Q: The target is a toxin C-terminal domain-containing protein from Eubacteriales: MTKQRQIRIKYTNKEIKQVAAELGHTLTNYRTFNDQLIFTDGKNFISHDIDQHNGGFWKVAKSVKKLNSKDKRYGTFSRDLKTRIGG

The starting nanobody, numbered sequentially, is: QVQLVESGGGLVQAGGSLRLSCAASGRDVSTYNYGWFRQAPGKERDIVAAINWDGGDTYYADSVKGRFTISRDNAKNTVYLQMNSLKPEDTAVYYCNARDGRYGGEPGTSSWGQGTQVTVSS

Predicted structure:
């Protein structure tokens, strides 16, 4: 029997902008290396984790450069940014 | 200012392979993020694969995972897309993209090549 793959919810850029705005984050004019929108609250930078292997919603870092490096970002976080899911 | 020239496209039968090259020239090109995008007629340009500025992170669209591999050779300032097990739905113009988002303080900008056609026949 083939193991059924978990279906990931695919979010549009409009939906991601709404979620970011609810979290007090504003759109920047930067993009991640994999072409995702980048938002900031003035302290941190976030982008949606479209490769949601662990169920994480946001990648989070202190800068755009660090957001574009898995070794240098804070990790992946829940939709509400309150829980670190992974690296 | 980064200039990108794609090559390696062509006509190939389903199940075949191609290797695309993107030669980058300009200041600090070894420190940029790179991606491959593709666009079929009447469709939007979609990301296929990407590699980050330090080479430690890659991304693949679900439709190409396990078949395509992105890599970079900083000595040659060239980014590659190895495409294996090609399918007719991979038919598109493939574009290389360079993005300067590494240093945080500069606006997110991108440079595009002019594209290379890949046609996969059944």
């Amino acid at each position: 029997m083939t193991k059924q793959r978990q279906i990931r919810i695919k979010y549009t850029n409009k939906e991601i902008k709404q979620v970011a705005a609810e979290l007090g984050h504003t759109l920047t004019n930067y993009r991640t290396f994999n072409d995702q929108l980048i938002f900031t609250d003035g302290k941190n930078f976030i982008s949606h984790d479209i490769d949601q292997h662990n169920g994480g919603f946001w990648k989070v870092a202190k800068s755009v450069k660090k957001l574009n490096s898995k070794d240098k970002r804070y990790g992946t976080f829940s939709r509400d940014l309150k829980t670190r899911i992974g690296g | 200012q980064v200039q990108l020239v794609e090559s390696g496209g062509g006509l190939v039968q389903a199940g075949g392979s191609l290797r695309l090259s993107c030669a980058a020239s300009g200041r600090d090109v070894s420190t940029y993020n790179y991606g491959w995008f593709r666009q079929a007629p009447g469709k939007e340009r979609d990301i296929v694969a990407a590699i980050n500025w330090d080479g430690g992170d890659t991304y693949y669209a679900d439709s190409v995972k396990g078949r395509f591999t992105i890599s970079r050779d900083n000595a040659k300032n060239t980014v590659y897309l190895q495409m294996n097990s090609l399918k007719p739905e991979d038919t598109a113009v493939y574009y290389c993209n360079a993005r300067d988002g590494r240093y945080g303080g500069e606006p997110g900008t991108s440079s595009w090549g002019q594209g290379t056609q890949v046609t996969v026949s059944s």

A: All structures here, and all gains or losses of binding, are computed rather than measured.

Q: The first variant puts glutamate in place of the binder's Asp54, threonine in place of Arg102 and proline in place of Glu106. Asp54 hydrogen-bonds to target Ser69, Arg102 grazes target Lys65, and Glu106's backbone bonds to target Tyr30. Would this disrupt binding?

A: No, predicted binding looks undisturbed. Both hydrogen bonds survive, and Glu54 adds a salt bridge to target Lys72, to no evident benefit. The starting design remains the incumbent, the best so far.

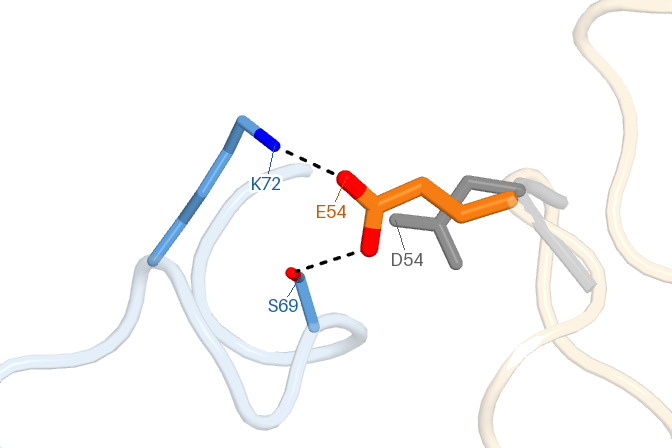
Glutamate in place of Asp54 near Ser69 and Lys72, with old side chains gray, new ones orange and target residues blue. Only one of the repeated predictions is pictured each time, with dashes for its possible hydrogen bonds; only those that persist from model to model count as bonds in the text.

Q: Next come tyrosine in place of Asn33, valine in place of Asn52 and phenylalanine in place of Tyr59. All three originals lean on target Phe33, and Asn52 also bonds to target Asn68's backbone. Does binding go down?

A: Yes, predicted binding drops sharply, with no reliable pose. Valine cannot make that hydrogen bond, which may contribute.

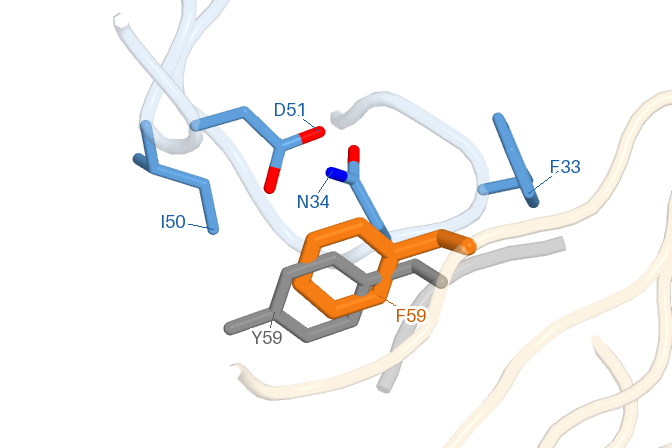
Phenylalanine in place of Tyr59, with target Phe33, Asn34 and Ile50.

Q: What happens to affinity with glycine in place of Asn52, arginine in place of Tyr59 and serine in place of Pro107? The first two flank target Phe33, while Pro107 brushes target Asn29 and Tyr30.

A: Predicted affinity falls steeply, and the binder finds no dependable position. Stripping a side chain and adding charge probably spoils the seat for Phe33.

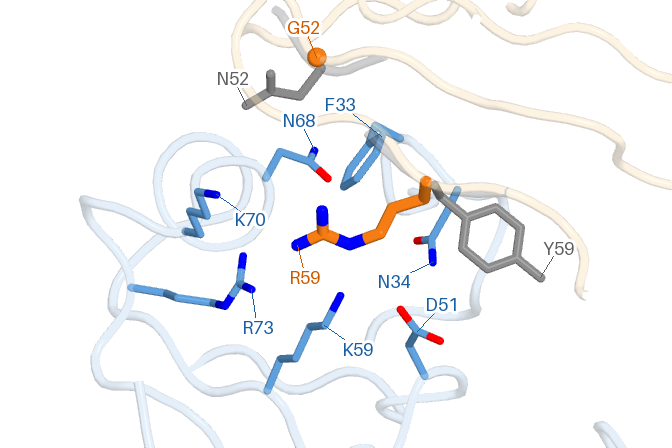
Arginine in place of Tyr59 and glycine in place of Asn52, overlaid on the earlier pose near target Phe33.

Q: Would threonine in place of Asp28, methionine in place of Tyr34 and glutamine in place of Arg102 disrupt binding? Only Arg102 reaches the target, skimming its Lys65.

A: No, they enhance predicted binding, and this becomes the incumbent. Gln102 still skims that lysine. Elsewhere, binder Arg99 gains a hydrogen bond to target Thr32's backbone, and binder Tyr103 settles against target Tyr30. The benefit may be indirect, through the shape of the binding loops.

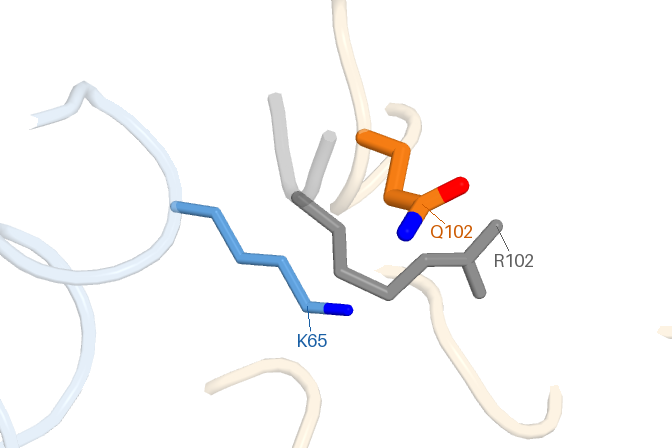
Glutamine in place of Arg102, beside target Lys65.

Q: Now take methionine in place of Asp57, alanine in place of Gly101 and phenylalanine in place of Tyr103. These positions touch, respectively, target Phe33 and Lys70, Lys65 faintly, and Tyr30. Does binding weaken?

A: Yes, it goes down in the prediction, although Met57 also reaches target Asn68 and Ser69 and Phe103 stays on Tyr30. An acid may suit position 57 better, with target Lys70 and Arg73 nearby.

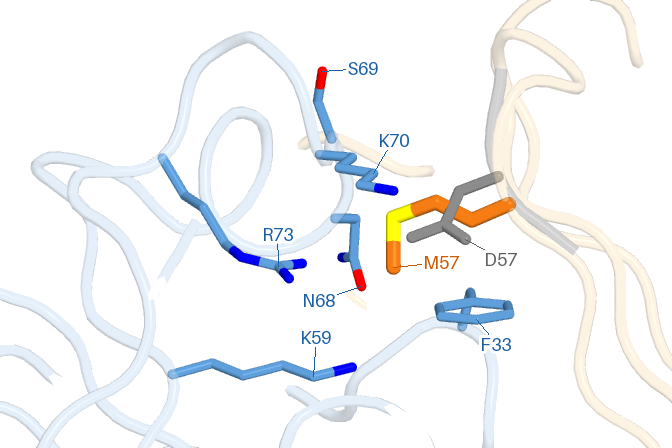
Methionine in place of Asp57, among target Phe33, Asn68, Ser69 and Lys70.

Q: How does affinity respond to glutamine in place of Asn52, tryptophan in place of Tyr59 and glycine in place of Arg99? Asn52 and Tyr59 border target Phe33, and Arg99 forms a salt bridge with target Asp35.

A: Computed affinity falls heavily, and no convincing complex emerges. Glycine forfeits the salt bridge, but the blame cannot be divided among the edits.

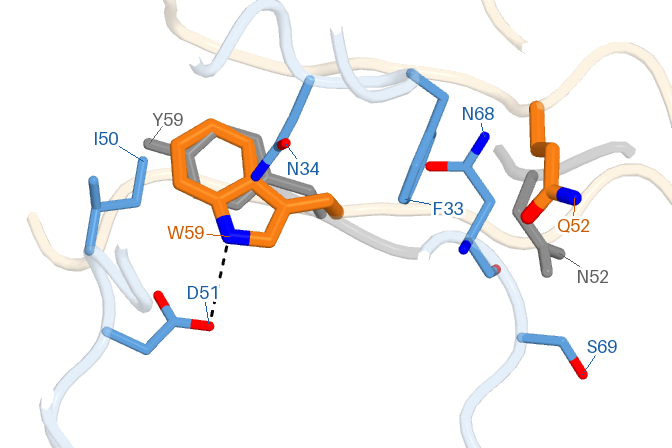
Tryptophan in place of Tyr59 and glutamine in place of Asn52, around target Phe33.

Q: Would glutamate in place of Asn52, aspartate in place of Gly55 and valine in place of Pro107 disrupt binding? Only Asn52 has steady partners, target Phe33 and Asn68.

A: Yes, predicted binding is badly disrupted. Asp55 bonds to target Ser69 and Lys72, and Val107's backbone to target Asn29. But position 52 loses its hydrogen bond, and binder Trp53 loses its bond to target Lys65's backbone and its contact with Asn68 and Ser69. Those losses probably outweigh the additions.

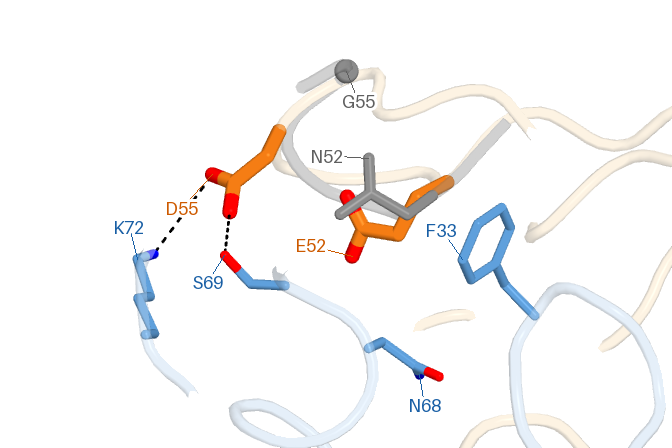
Glutamate in place of Asn52 and aspartate in place of Gly55, near target Asn68, Ser69 and Lys72.

Q: Consider threonine in place of Ile51, tryptophan in place of Arg99 and alanine in place of Gly108. Ile51 grazes target Phe33, Arg99 holds target Thr32 and Asp35, and Gly108 has no lasting contact. Is binding lower?

A: Yes, much lower in the model. Trp99 merely brushes Phe33, and binder Tyr103 slips off target Tyr30. A neutral ring seems a poor substitute for the charge facing Asp35.

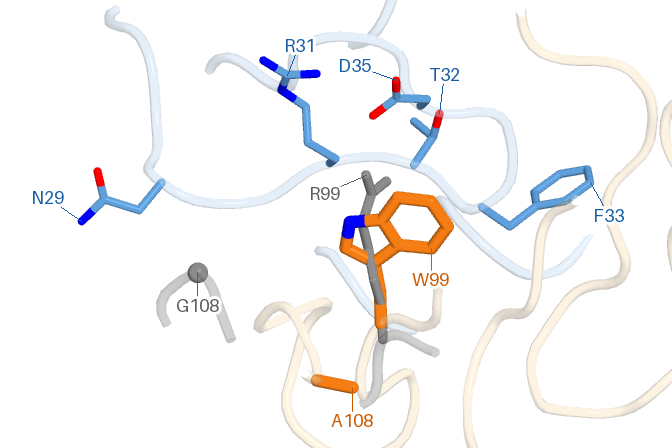
Tryptophan in place of Arg99 and alanine in place of Gly108, with target Thr32, Phe33 and Asp35.

Q: What becomes of affinity with glycine in place of Tyr59, asparagine in place of Arg99 and glutamate in place of Tyr103? Tyr59 covers target Phe33, Asn34, Ile50 and Asp51; the others meet target Asp35 and Tyr30.

A: Predicted affinity plunges, leaving no trustworthy pose. Two aromatic surfaces and a positive charge vanish together, and any could matter.

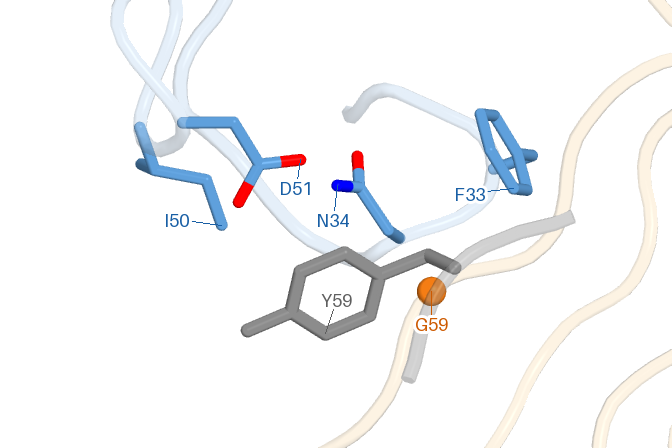
Glycine in place of Tyr59, opposite target Phe33, Asn34, Ile50 and Asp51.

Q: Would phenylalanine in place of Ala50, leucine in place of Arg99 and tryptophan in place of Gln102 disrupt binding? Ala50 sits against target Phe33, Arg99 pairs with target Asp35, and Gln102 skims target Lys65.

A: Yes, severely, by prediction, with no settled arrangement. Leucine cannot pair with an acid, and a ring at 50 may crowd Phe33.

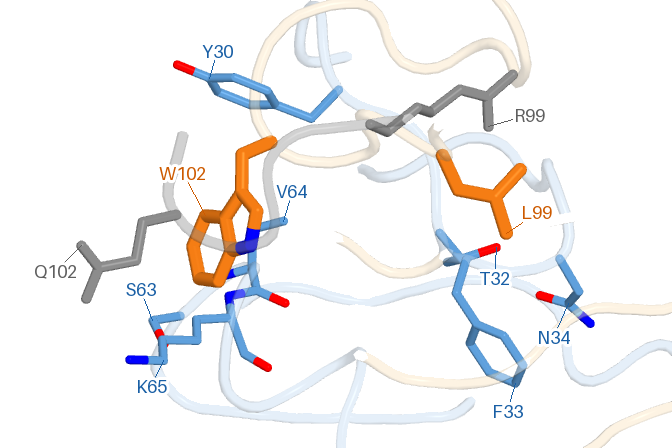
Tryptophan in place of Gln102 and leucine in place of Arg99, overlaid on the earlier pose near target Thr32 and Lys65.

Q: Then come tryptophan in place of Asn33, leucine in place of Asn52 and serine in place of Gly108. Both asparagines contact target Phe33, while Gly108 stays clear. Does binding decline?

A: Yes, modelled binding declines greatly, and placement is uncertain. Greasy, bulkier residues may fit badly where compact amides surround Phe33.

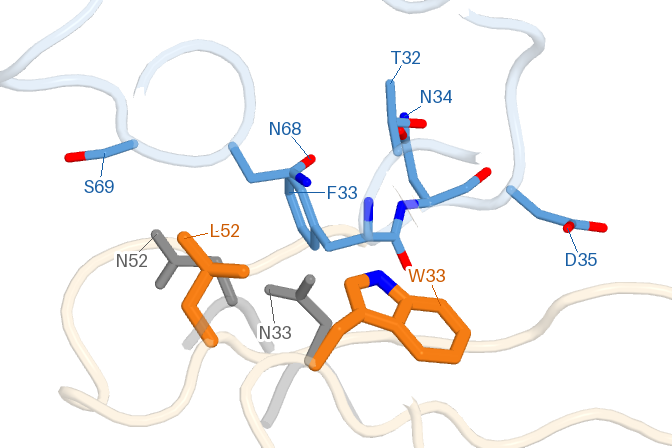
Tryptophan in place of Asn33 and leucine in place of Asn52, overlaid on the earlier pose near target Phe33 and Asn68.

Q: Where does affinity go with tryptophan in place of Tyr59, glycine in place of Arg99 and serine in place of Tyr103? The originals meet the target around Phe33, Asp35 and Tyr30, respectively.

A: Predicted affinity falls a long way, without a credible pose. Asn52 is intact here, so losing Arg99 is a plausible cause, though not an isolated one.

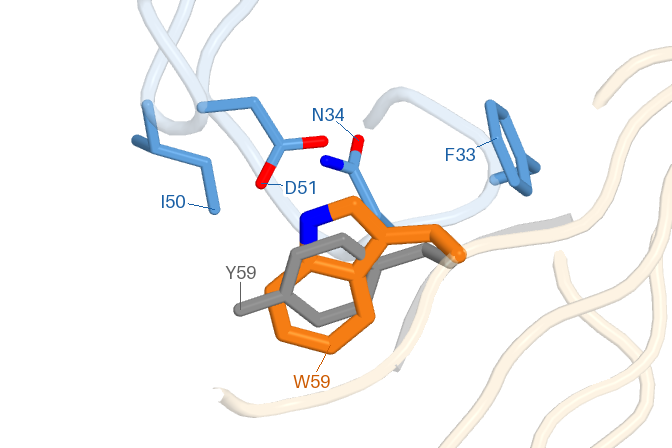
Tryptophan in place of Tyr59, overlaid on the earlier pose near target Phe33 and Asp51.

Q: Would asparagine in place of Trp53, methionine in place of Thr58 and histidine in place of Arg99 disrupt binding? Trp53 lies across target Lys65, Asn68, Ser69 and Lys72, Thr58 grazes target Phe33, and Arg99 engages target Asp35.

A: Yes, the predicted loss is large and the pose unresolved. Asparagine probably cannot cover the same surface, and histidine is mostly uncharged at neutral pH.

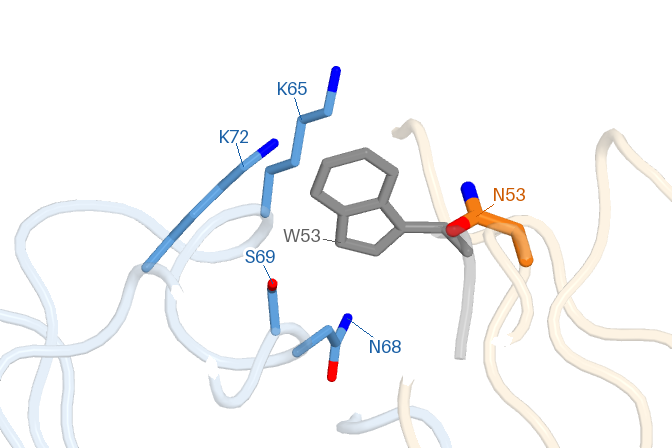
Asparagine in place of Trp53, with target Lys65, Asn68, Ser69 and Lys72.

Q: Take threonine in place of Ile51, asparagine in place of Asp54 and tyrosine in place of Arg99. Ile51 brushes target Phe33; Asp54 and Arg99 form salt bridges with target Lys72 and Asp35. Does binding drop?

A: Yes, drastically in the prediction, with no firm placement. Both charge pairs become impossible, which likely contributes.

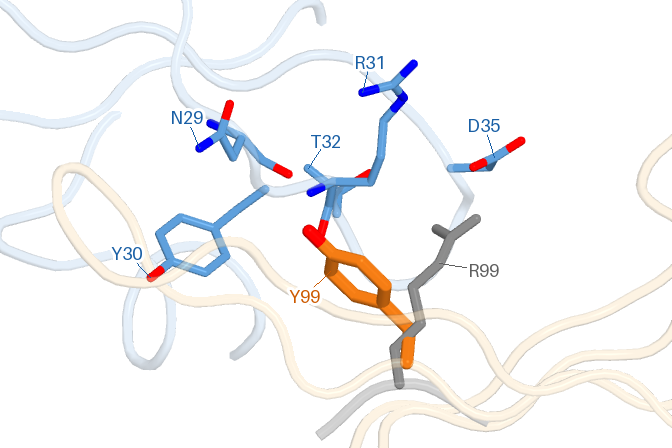
Tyrosine in place of Arg99, overlaid on the earlier pose near target Thr32 and Asp35.

Q: What happens to affinity with aspartate in place of Gly55, proline in place of Glu106 and valine in place of Pro107? None steadily touches the target in the incumbent.

A: Predicted affinity falls sharply, and no clear pose remains. Contacts don't explain it. Glycine and proline strongly influence backbone shape, so the loops may be distorted.

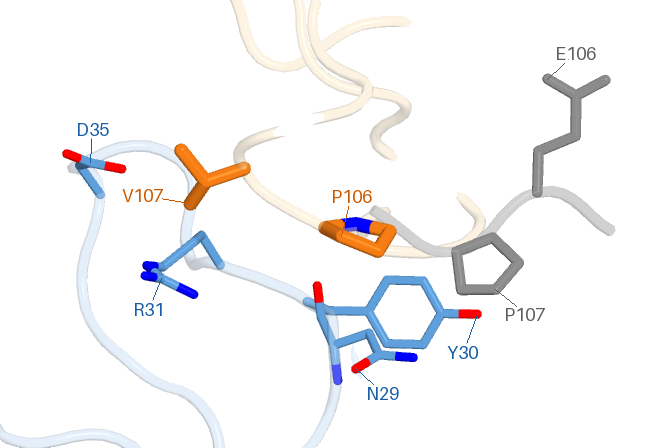
Valine in place of Pro107 and proline in place of Glu106, overlaid on the earlier pose near target Asn29 and Tyr30.

Q: Would glutamate in place of Asp57, tryptophan in place of Tyr59 and tyrosine in place of Gln102 disrupt binding? Asp57 rests on target Phe33 and Lys70, Tyr59 spans target Phe33, Asn34, Ile50 and Asp51, and Gln102 grazes target Lys65.

A: No, they greatly enhance predicted binding, making this the incumbent. Glu57 keeps the packing and adds a hydrogen bond to Lys70's backbone and a salt bridge to target Arg73, probably through its longer reach. Trp59 covers the same patch and hydrogen-bonds to Asp51, while Tyr102 makes no steady contact. No single edit can claim the gain, but the earlier losses with Trp59 now seem more attributable to companion edits, such as glycine in place of Arg99.

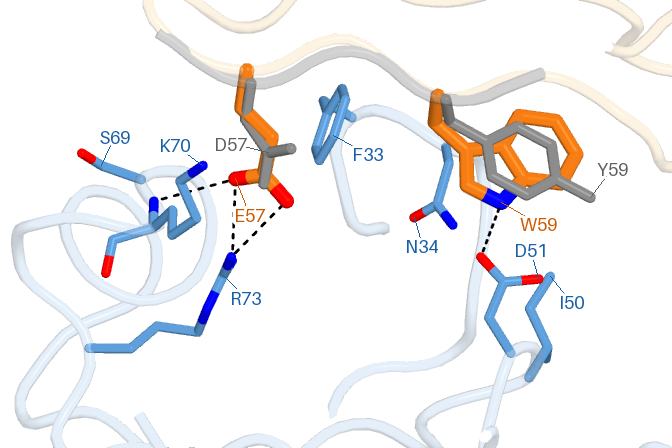
Tryptophan in place of Tyr59 and glutamate in place of Asp57, with target Phe33, Asp51, Lys70 and Arg73.

Q: Next are valine in place of Asn52, serine in place of Tyr102 and tryptophan in place of Tyr103. Asn52 bonds to target Asn68's backbone, Tyr102 has no steady partner, and Tyr103 brushes target Tyr30. Does binding go down?

A: Yes, far down in the model. Ser102 and Trp103 only skim target Lys65. Val52 touches target Phe33 and Asn68 without the hydrogen bond, and binder Trp53 loosens just as it does beside Glu52. This suggests Asn52 helps position its neighbor.

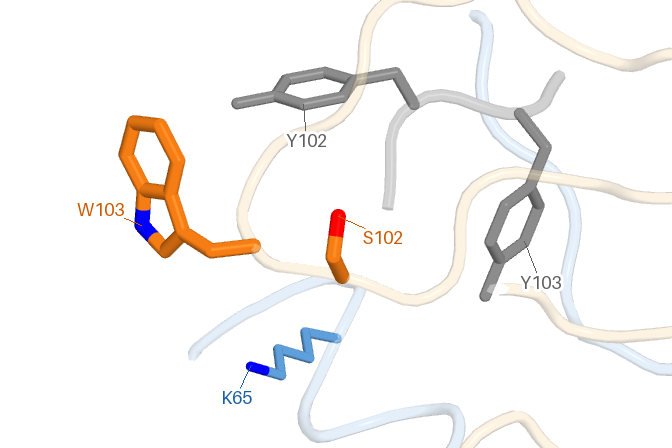
Tryptophan in place of Tyr103 and serine in place of Tyr102 near target Lys65, with the old binder overlaid on the new pose.

Q: How does affinity fare with aspartate in place of Asn52, glutamine in place of Arg99 and asparagine in place of Gly104? The first two bond to target Asn68 and Asp35; Gly104 grazes target Tyr30 and Arg31.

A: Computed affinity falls steeply, with no believable complex. Aspartate matches asparagine's size but lacks its hydrogen-bond donor, and glutamine lacks arginine's charge; either could be responsible.

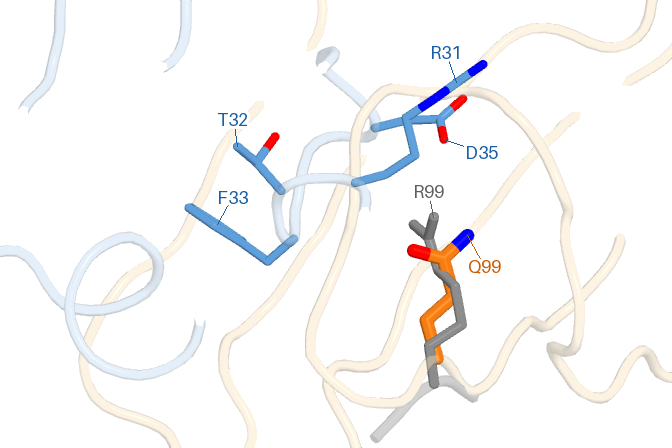
Glutamine in place of Arg99, overlaid on the earlier pose near target Arg31 and Asp35.

Q: Would leucine in place of Asn52, serine in place of Glu57 and phenylalanine in place of Tyr103 disrupt binding? Asn52 bonds to target Asn68, Glu57 to target Lys70 and Arg73, and Tyr103 brushes target Tyr30.

A: Yes, predicted binding is badly disrupted, and the pose is undetermined. Leucine offers no side-chain hydrogen bond, and short, neutral serine probably cannot hold Arg73.

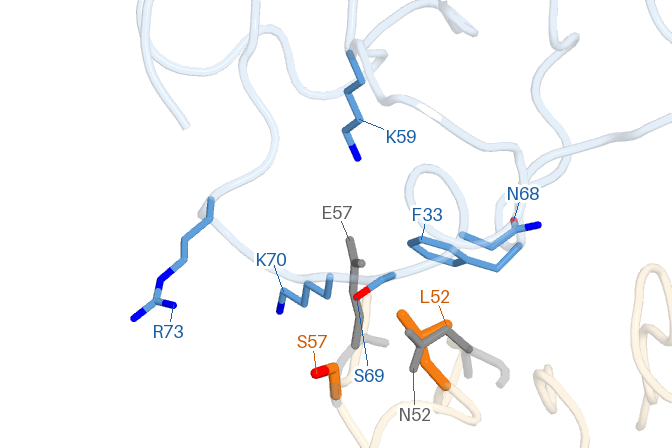
Serine in place of Glu57 and leucine in place of Asn52, near target Asn68, Lys70 and Arg73.

Q: Which design is best overall?

A: The incumbent carrying Thr28, Met34, Glu57, Trp59 and Tyr102. It is predicted to bind far better than the start, with moderate confidence in its interface: QVQLVESGGGLVQAGGSLRLSCAASGRTVSTYNMGWFRQAPGKERDIVAAINWDGGETWYADSVKGRFTISRDNAKNTVYLQMNSLKPEDTAVYYCNARDGYYGGEPGTSSWGQGTQVTVSS

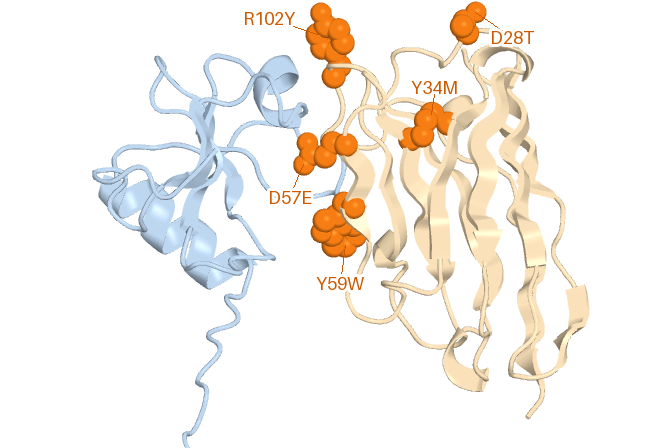
The final complex, with the target pale blue, the binder pale orange and side chains differing from the start as orange spheres.

Q: What does this target want from a binder?

A: The predictions favor surrounding target Phe33 with compact binder residues at 33, 50 and 52, glutamate at 57 and tryptophan at 59. They favor Asn52 bonding to target Asn68's backbone, with Trp53 lying along the target from Lys65 to Lys72. They also favor complementary charges: binder Asp54 for target Lys72, Glu57 for target Arg73, Arg99 for target Asp35, and the binder's own Lys65 for target Asp51.

Avoid replacing Asn52 or Arg99, since every variant that does so fares far worse in the predictions, though always with other edits alongside. Bulk at 33 or 50, a neutral residue at 57, a small one at 53 or 59, and changes to Gly55 and Pro107 together also look unfavorable.